Q: The target is a DUF2190 family protein from Mycobacteriales.

Its sequence is: MTAIQPGQNYSAEAAADFTGKRYTVVKLDADGKVVQATAATDAILGVIDNEPKAGRTADVVLVNGSGSFKVKTGANITKDALITTNGAGLAISTTTTGNRVIGRAVRTTTSGEVAEYFKFNEKI

The starting minibinder, 93 residues long, is: SAARASIIAQGINLVRALKEMGFSKEKIMTVTMENAAHMIAQALGVSEQDAQAEAAKLRKRRMAQGPSKSELDGVIKDFIKELWNEMLRRKNQ

The predicted pose of the binder on its target:
């Protein structure tokens, strides 16, 4: 059953251990399993909302749709900055052409905090 | 400068976050140094590609020195200072 609500969720098998990695940016591997995003140019699926062990179900808030969500930061992020991922699935701001954007920061957030962002999916 | 100091603080904070998340020493060095190169390129208005290429050279040398996980705060600080100085030097030529 798919529920229509802000920030649609997607469930798939985790290919890696996500202990301590809730609210990090993820993608699908070639087998459709959830792995951590490792580059701002990745085909980003969304942000993981749980901490599955490998082989267990990952719950992902998709980049597609509307609403807001949360993501762990890897840098300081100014309100309204376009956000993407670094190599560890942590949010950074970007103006770089070719990067995937998962949304826009709701407020200024210091690195290491969990940032709230308005969702949209775009390649800039 | 204030921008360099901020980038150093963010780099140290990221090292600590990645340690807490359980990443390997090698992954922590790669991610934090690439992240720092990105921030330095934006702050100085220099090529992202050039900053990342120089960062990769500096990273390779520092990995060969074999720092322990506990030394990584200092390693990222010194890395950022060196990369900042080199990118600034190239910009001013």
């Amino acid at each position: 059953m798919t529920a229509i609500q802000p920030g649609q969720n997607y469930s798939a098998e985790a290919a890696a251990d996500f202990t301590g990695k809730r609210y990090t940016v993820v993608k699908l591997d070639a087998d459709g399993k959830v792995v951590q995003a490792t580059a701002a140019t990745d085909a980003i699926l969304g942000v993981i909302d749980n901490e599955p062990k490998a082989g267990r179900t990952a719950d992902v808030v998709l980049v597609n749709g509307s609403g807001s969500f949360k993501v762990k930061t890897g840098a300081n992020i100014t309100k309204d900055a376009l956000i993407t991922t670094n190599g560890a699935g942590l949010a950074i701001s970007t103006t770089t052409t070719g990067n995937r954007v998962i949304g826009r920061a709701v407020r200024t957030t210091t690195s290491g905090e969990v940032a709230e962002y308005f969702k949209f999916n775009e390649k800039i | 400068s204030a921008a360099r100091a901020s980038i150093i603080a963010q780099g140290i904070n990221l090292v600590r976050a990645l340690k807490e998340m359980g990443f390997s020493k090698e992954k922590i060095m790669t991610v934090t140094m690439e992240n720092a190169a990105h921030m330095i390129a934006q702050a100085l208005g220099v090529s992202e590609q050039d900053a990342q290429a120089e960062a990769a050279k500096l990273r390779k040398r520092r990995m060969a020195q074999g720092p322990s996980k506990s030394e990584l705060d200092g390693v990222i600080k010194d890395f950022i200072k060196e990369l900042w100085n080199e990118m600034l030097r190239r910009k001013n030529q």

Where is the site?

A: It spans target strands and loops, including Lys21, Gly74 to Asn76, Asn86 to Ala88, Leu90, Ser93 and Ser111. The binder meets them with its first two helices and the connecting loop. All structures and binding outcomes here are computed, not measured.

Q: What does the first round, Leu14→Tyr + Phe23→Leu, do?

A: Binder Leu14, in helix 1, grazes target Gly74, Asn86 and Leu90, while loop residue Phe23 rests against target Lys21 and Ala88. The pair is predicted to impair binding greatly. No reliable pose emerges; crowding by tyrosine or loss of the Phe23 ring could be responsible.

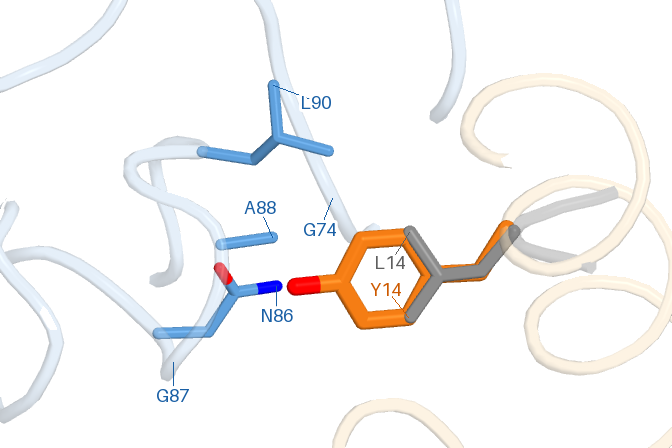
Leu14→Tyr overlaid on the earlier pose near target Gly74, Asn86 and Leu90, with the old side chain gray, the new orange and target residues blue. Each close-up shows one of several predicted models, with close polar atoms joined by dashes; a bond that most other predictions lack is treated as absent in the text.

Q: And Asn35→Tyr?

A: From helix 2, Asn35 hydrogen-bonds to target Asn86 and the Gly74 backbone. The predicted effect is strongly negative. The binder cannot be placed confidently, perhaps because the ring overfills this polar spot.

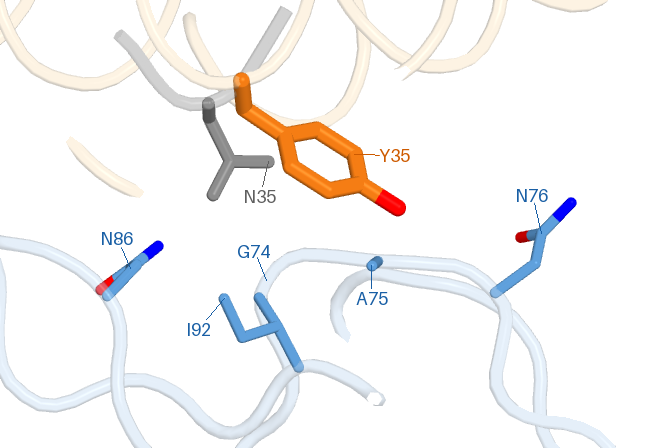
Asn35→Tyr near target Gly74 and Asn86.

Q: What about Val31→Trp?

A: Val31, also in helix 2, lies against target Gly87 and Ala88. Tryptophan is expected to hurt badly. The pose becomes uncertain, and such close approach to the target backbone probably leaves little room for an indole.

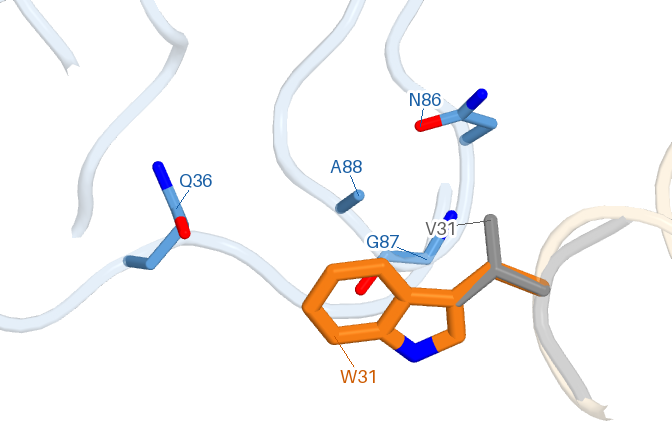
Val31→Trp overlaid on the earlier pose, beside target Gly87 and Ala88.

Q: How does Asn13→Tyr fare?

A: Asn13, in helix 1, hydrogen-bonds to the side chain and backbone of target Ser111. The mutation is predicted to improve binding greatly and enters the working design. Tyrosine trades those bonds for packing against target Gly112, whose lack of a side chain may let the ring settle close.

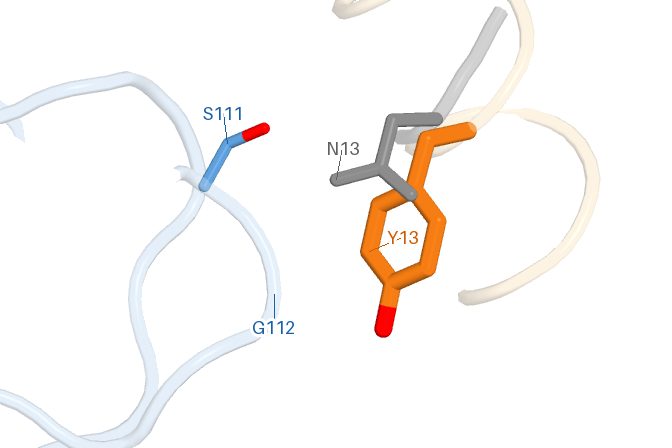
Asn13→Tyr with target Ser111 and Gly112.

Q: What does Phe23→Tyr do?

A: The binder's loop phenylalanine contacts target Lys21 and Ala88. The predicted effect is positive, and the mutation is kept. Tyrosine preserves that packing and hydrogen-bonds to target Gln36, the likely source of the gain. Elsewhere, binder Gln10 gains contact with target Ser111 and binder Met39 with target Ala75, while binder Leu18 eases off target Ala88.

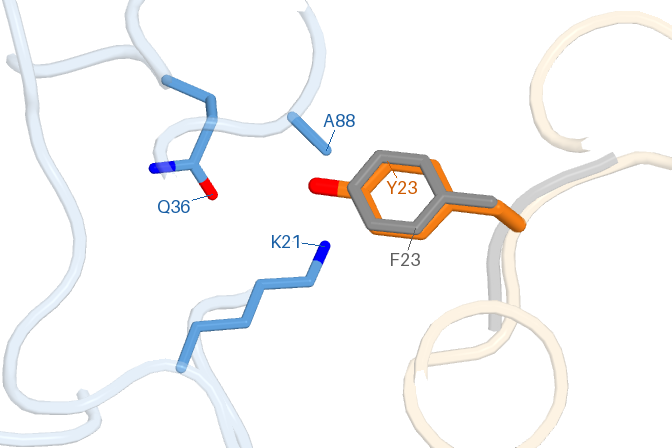
Phe23→Tyr with target Lys21, Gln36 and Ala88.

Q: And Ala17→Ile?

A: Ala17, in helix 1, has no consistent target contact. Isoleucine is expected to hurt, so alanine stays. The larger residue only brushes target Thr73, Leu90 and Gly112. Binder Tyr13 and Met21 gain contacts, but Gln10 and Met39 lose their recent ones, suggesting that the bulk nudges the interface.

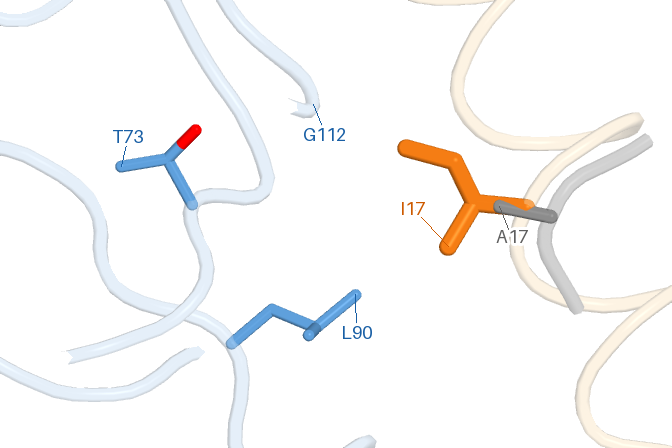
Ala17→Ile near target Thr73, Leu90 and Gly112.

Q: What about Gln10→Met + Val31→Leu?

A: Gln10, in helix 1, leans on target Asn76 and hydrogen-bonds to its backbone; binder Val31 covers target Gly87 and Ala88. Together the mutations are predicted to impair binding severely. No dependable pose results. Methionine cannot donate that bond and leucine may crowd the loop, but their effects cannot be separated.

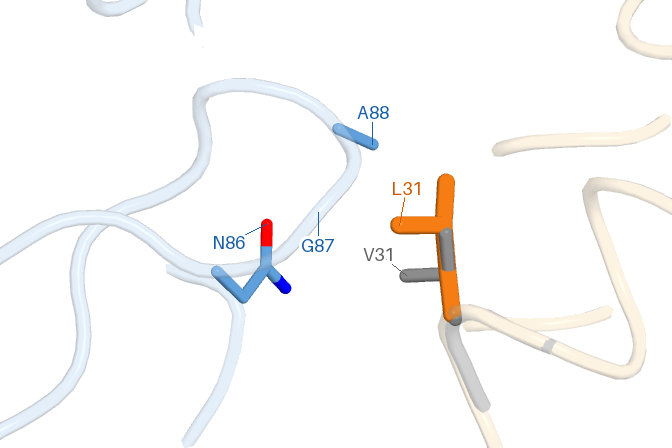
Val31→Leu overlaid on the earlier pose, near target Gly87 and Ala88.

Q: How does Tyr13→Asn + Asn35→Thr compare?

A: Binder Tyr13 rests on target Gly112, and binder Asn35 bonds to target Gly74 and Asn86. The pair is expected to help, and both join the working design. Asn13 again hydrogen-bonds to target Ser111, while Thr35 keeps only the Asn86 bond.

Farther along, binder His38 gains packing against target Thr94, and binder Glu48 against target Thr96. Binder Gln42 shifts its hydrogen bond from target Ser93 to the Thr95 backbone. This wider reach may explain the gain, though neither mutation is isolated on this background.

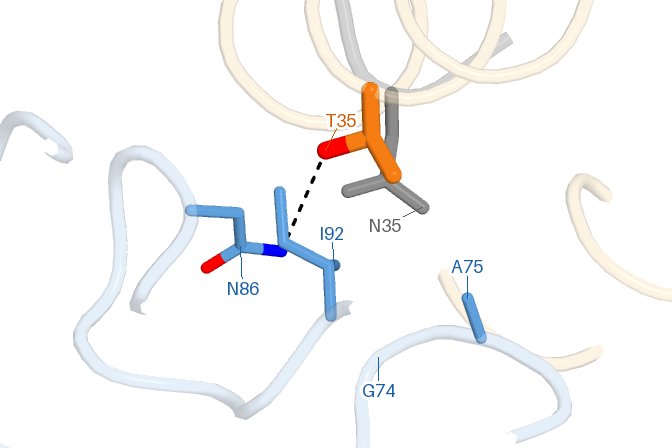
Asn35→Thr near target Gly74 and Asn86.

Q: And Gln10→Leu + Asn13→Thr?

A: These helix 1 amides hydrogen-bond to the target's Asn76 backbone and Ser111, respectively. The predicted effect is strongly negative. Leu10 touches both target residues without bonding, Thr13 makes no lasting contact, and the contacts with target Thr95 and Thr96 vanish. Packing apparently cannot replace the polar anchoring.

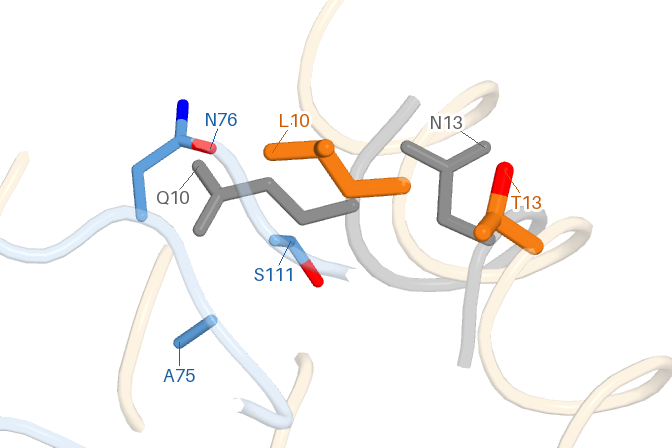
Gln10→Leu + Asn13→Thr with target Asn76 and Ser111.

Q: What happens with Tyr23→Glu + His38→Gln?

A: Binder Tyr23 engages target Lys21, Ala88 and Gln36. His38, in helix 2, lies against target Ile92 and Thr94 and bonds to the Ser93 backbone. The predicted effect is neutral, so neither is adopted. Glu23 retains the Gln36 bond and forms a salt bridge with Lys21, Gln38 keeps the Ser93 bond, and binder Lys27 also bonds to target Gln36. The polar gains may offset lost packing and lost contacts at target Thr95 and Thr96.

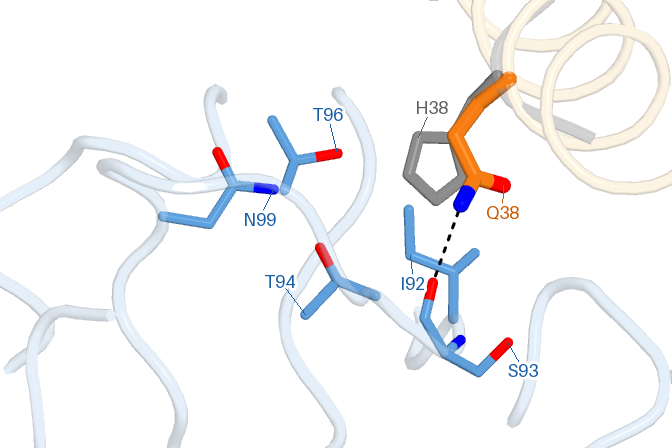
His38→Gln with target Ile92, Ser93 and Thr94.

Q: What about Leu14→Phe + Leu18→Val?

A: Both helix 1 leucines touch lightly, Leu14 at target Gly74, Asn86 and Leu90, and Leu18 at target Ala88 and Leu90. This round is expected to hurt considerably. Val18 remains peripheral and Phe14 packs more fully, but hydrogen bonds disappear from binder Asn13 to target Ser111 and from binder Lys27 to the target's Gly87 backbone. The ring may wedge those partners apart.

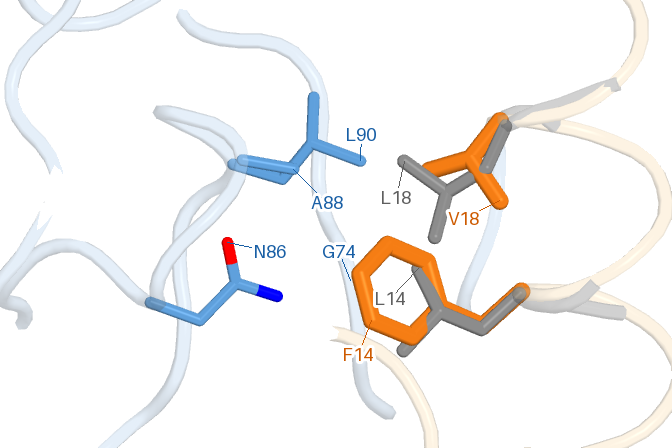
Leu14→Phe + Leu18→Val near target Gly74, Asn86, Ala88 and Leu90.

Q: And Gln10→Glu?

A: Binder Gln10 contacts target Asn76 and bonds to its backbone. Predicted binding is about unchanged, and glutamine stays. Glutamate keeps those contacts, adds a bond to the Asn76 side chain and touches target Ser111. The cost of partly burying a charge may cancel the additions.

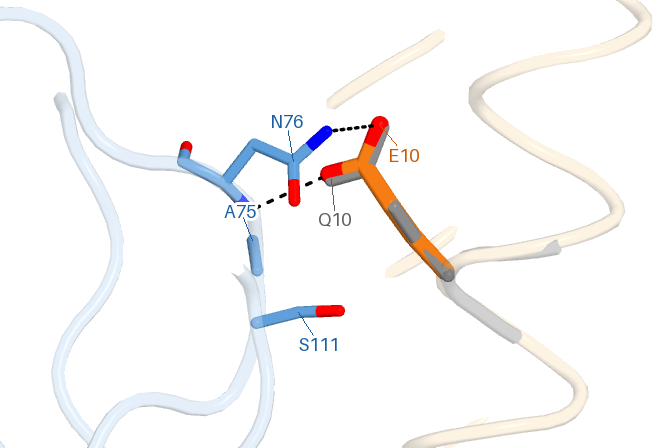
Gln10→Glu with target Asn76 and Ser111.

Q: How does Glu48→Arg fare?

A: Glu48, in helix 3, sits against target Thr96. Arginine is predicted to impair binding sharply. The binder adopts a different pose, with Arg48 skimming target Ser11. Its length or reversed charge may disfavor the earlier arrangement.

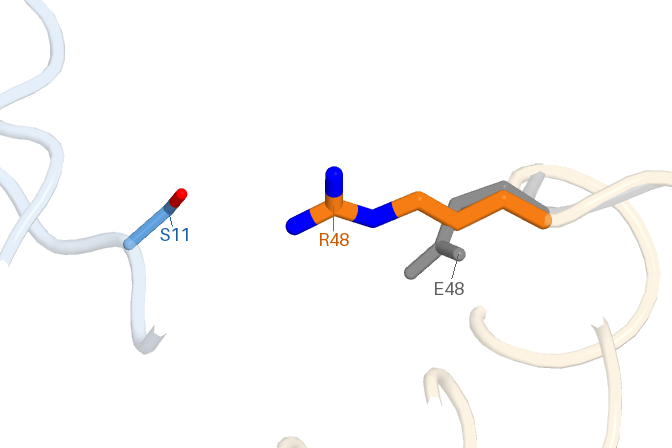
Glu48→Arg near target Ser11, with the old binder overlaid on the new pose.

Q: What does Gln10→Phe + Met21→Arg do?

A: Binder Gln10 bonds to target Asn76, while Met21, in helix 1, nestles against target Lys21 and Leu90. The predicted effect is large and negative. No trustworthy pose appears. Phenylalanine cannot make the hydrogen bond, and arginine could repel Lys21; either might contribute.

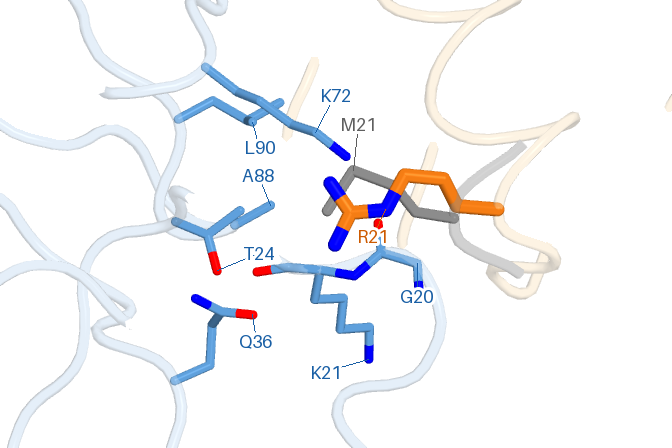
Met21→Arg overlaid on the earlier pose, near target Lys21 and Leu90.

Q: And Glu48→Asp?

A: Binder Glu48 contacts target Thr96. Shortening it is expected neither to help nor to hurt, so glutamate remains. Aspartate just reaches Thr96, and binder Gln42 switches from the target's Thr95 backbone to that of Ser93. Close packing here seems dispensable.

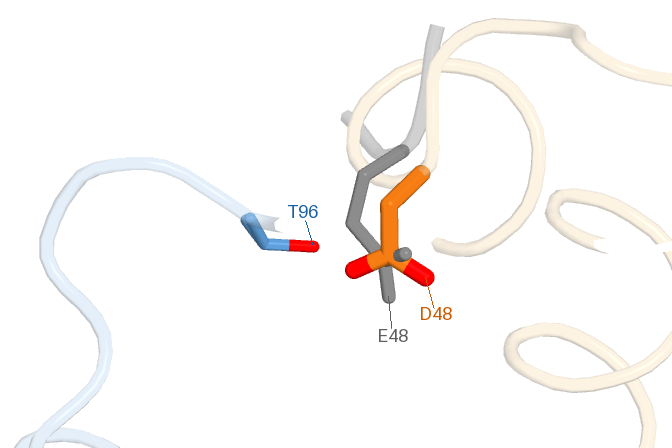
Glu48→Asp beside target Thr96.

Q: What about Gln65→Met?

A: Gln65, in helix 3, makes no regular contact with the target. The predicted effect is negligible, and the mutation is not kept. Methionine makes none either, probably because the position lies outside the interface.

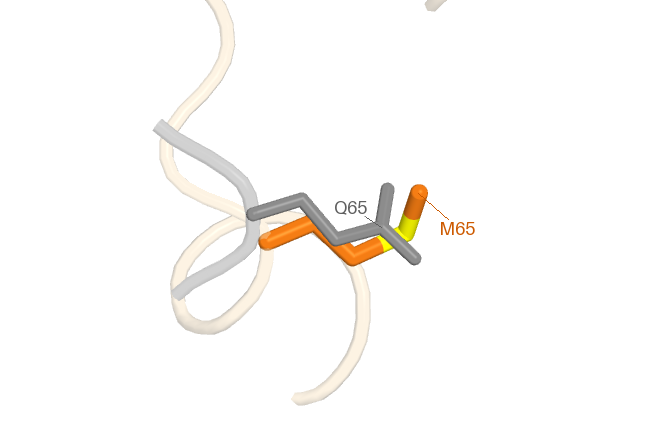
Gln65→Met, with no target residue near enough to draw.

Q: And Met21→Leu?

A: Binder Met21 lies against target Lys21 and Leu90. Predicted binding stays about level, and methionine is retained. Leucine only grazes target Gly20, Lys21 and Lys72; the contacts do not explain why looser packing costs so little.

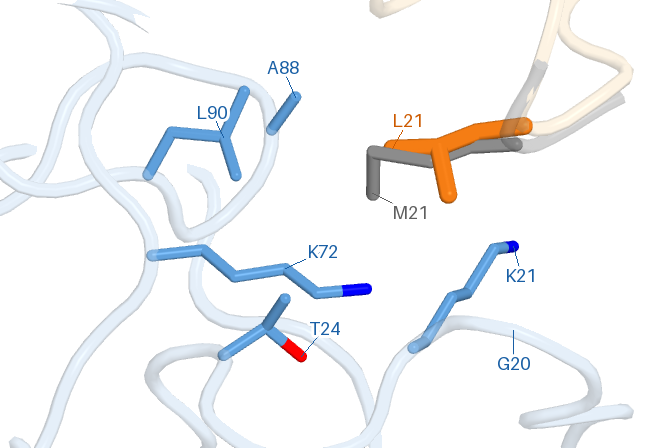
Met21→Leu near target Gly20, Lys21, Lys72 and Leu90.

Q: Which design ranks best overall?

A: The working design carrying Phe23→Tyr + Asn35→Thr, with position 13 back at asparagine. It is predicted to bind far better than the start, with a confidently modelled interface.

Its sequence is: SAARASIIAQGINLVRALKEMGYSKEKIMTVTMETAAHMIAQALGVSEQDAQAEAAKLRKRRMAQGPSKSELDGVIKDFIKELWNEMLRRKNQ

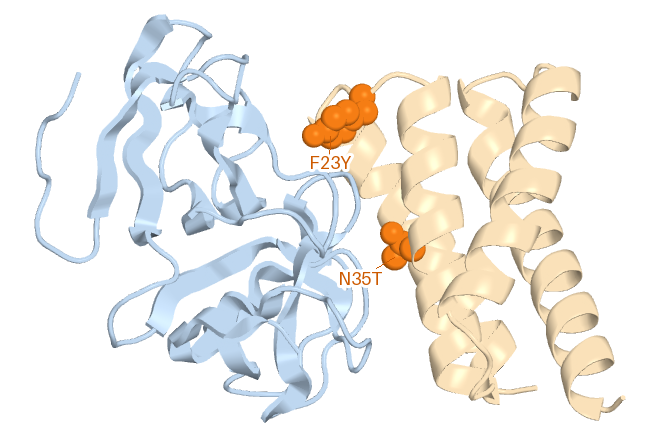
The final complex, target pale blue and binder pale orange, with Phe23→Tyr + Asn35→Thr as orange spheres.

Q: What does this target want from a binder?

A: The predictions favor polar anchors around compact packing. Binder position 10 suits glutamine or glutamate, bonding to target Asn76. Position 23 suits tyrosine, reaching target Lys21, Ala88 and Gln36, though glutamate is comparable when paired with Gln38. Position 13 can use asparagine at target Ser111 or tyrosine at Gly112, with tyrosine much preferred on the starting background.

Along helix 2, they favor Lys27 and Val31 at the target's Gly87 loop, a small polar residue such as Thr35 at target Asn86, and a hydrogen-bonding residue at 38 for target Ser93. Binder Met39, Gln42 and Glu48 extend the interface, while Leu21, Asp48 and Met65 are tolerated.

They disfavor large rings at binder positions 31 and 35, isoleucine at 17 and arginine at 48. Aromatics at 14, nonpolar residues at 10 and arginine at 21 also look risky, although that evidence comes only from paired mutations.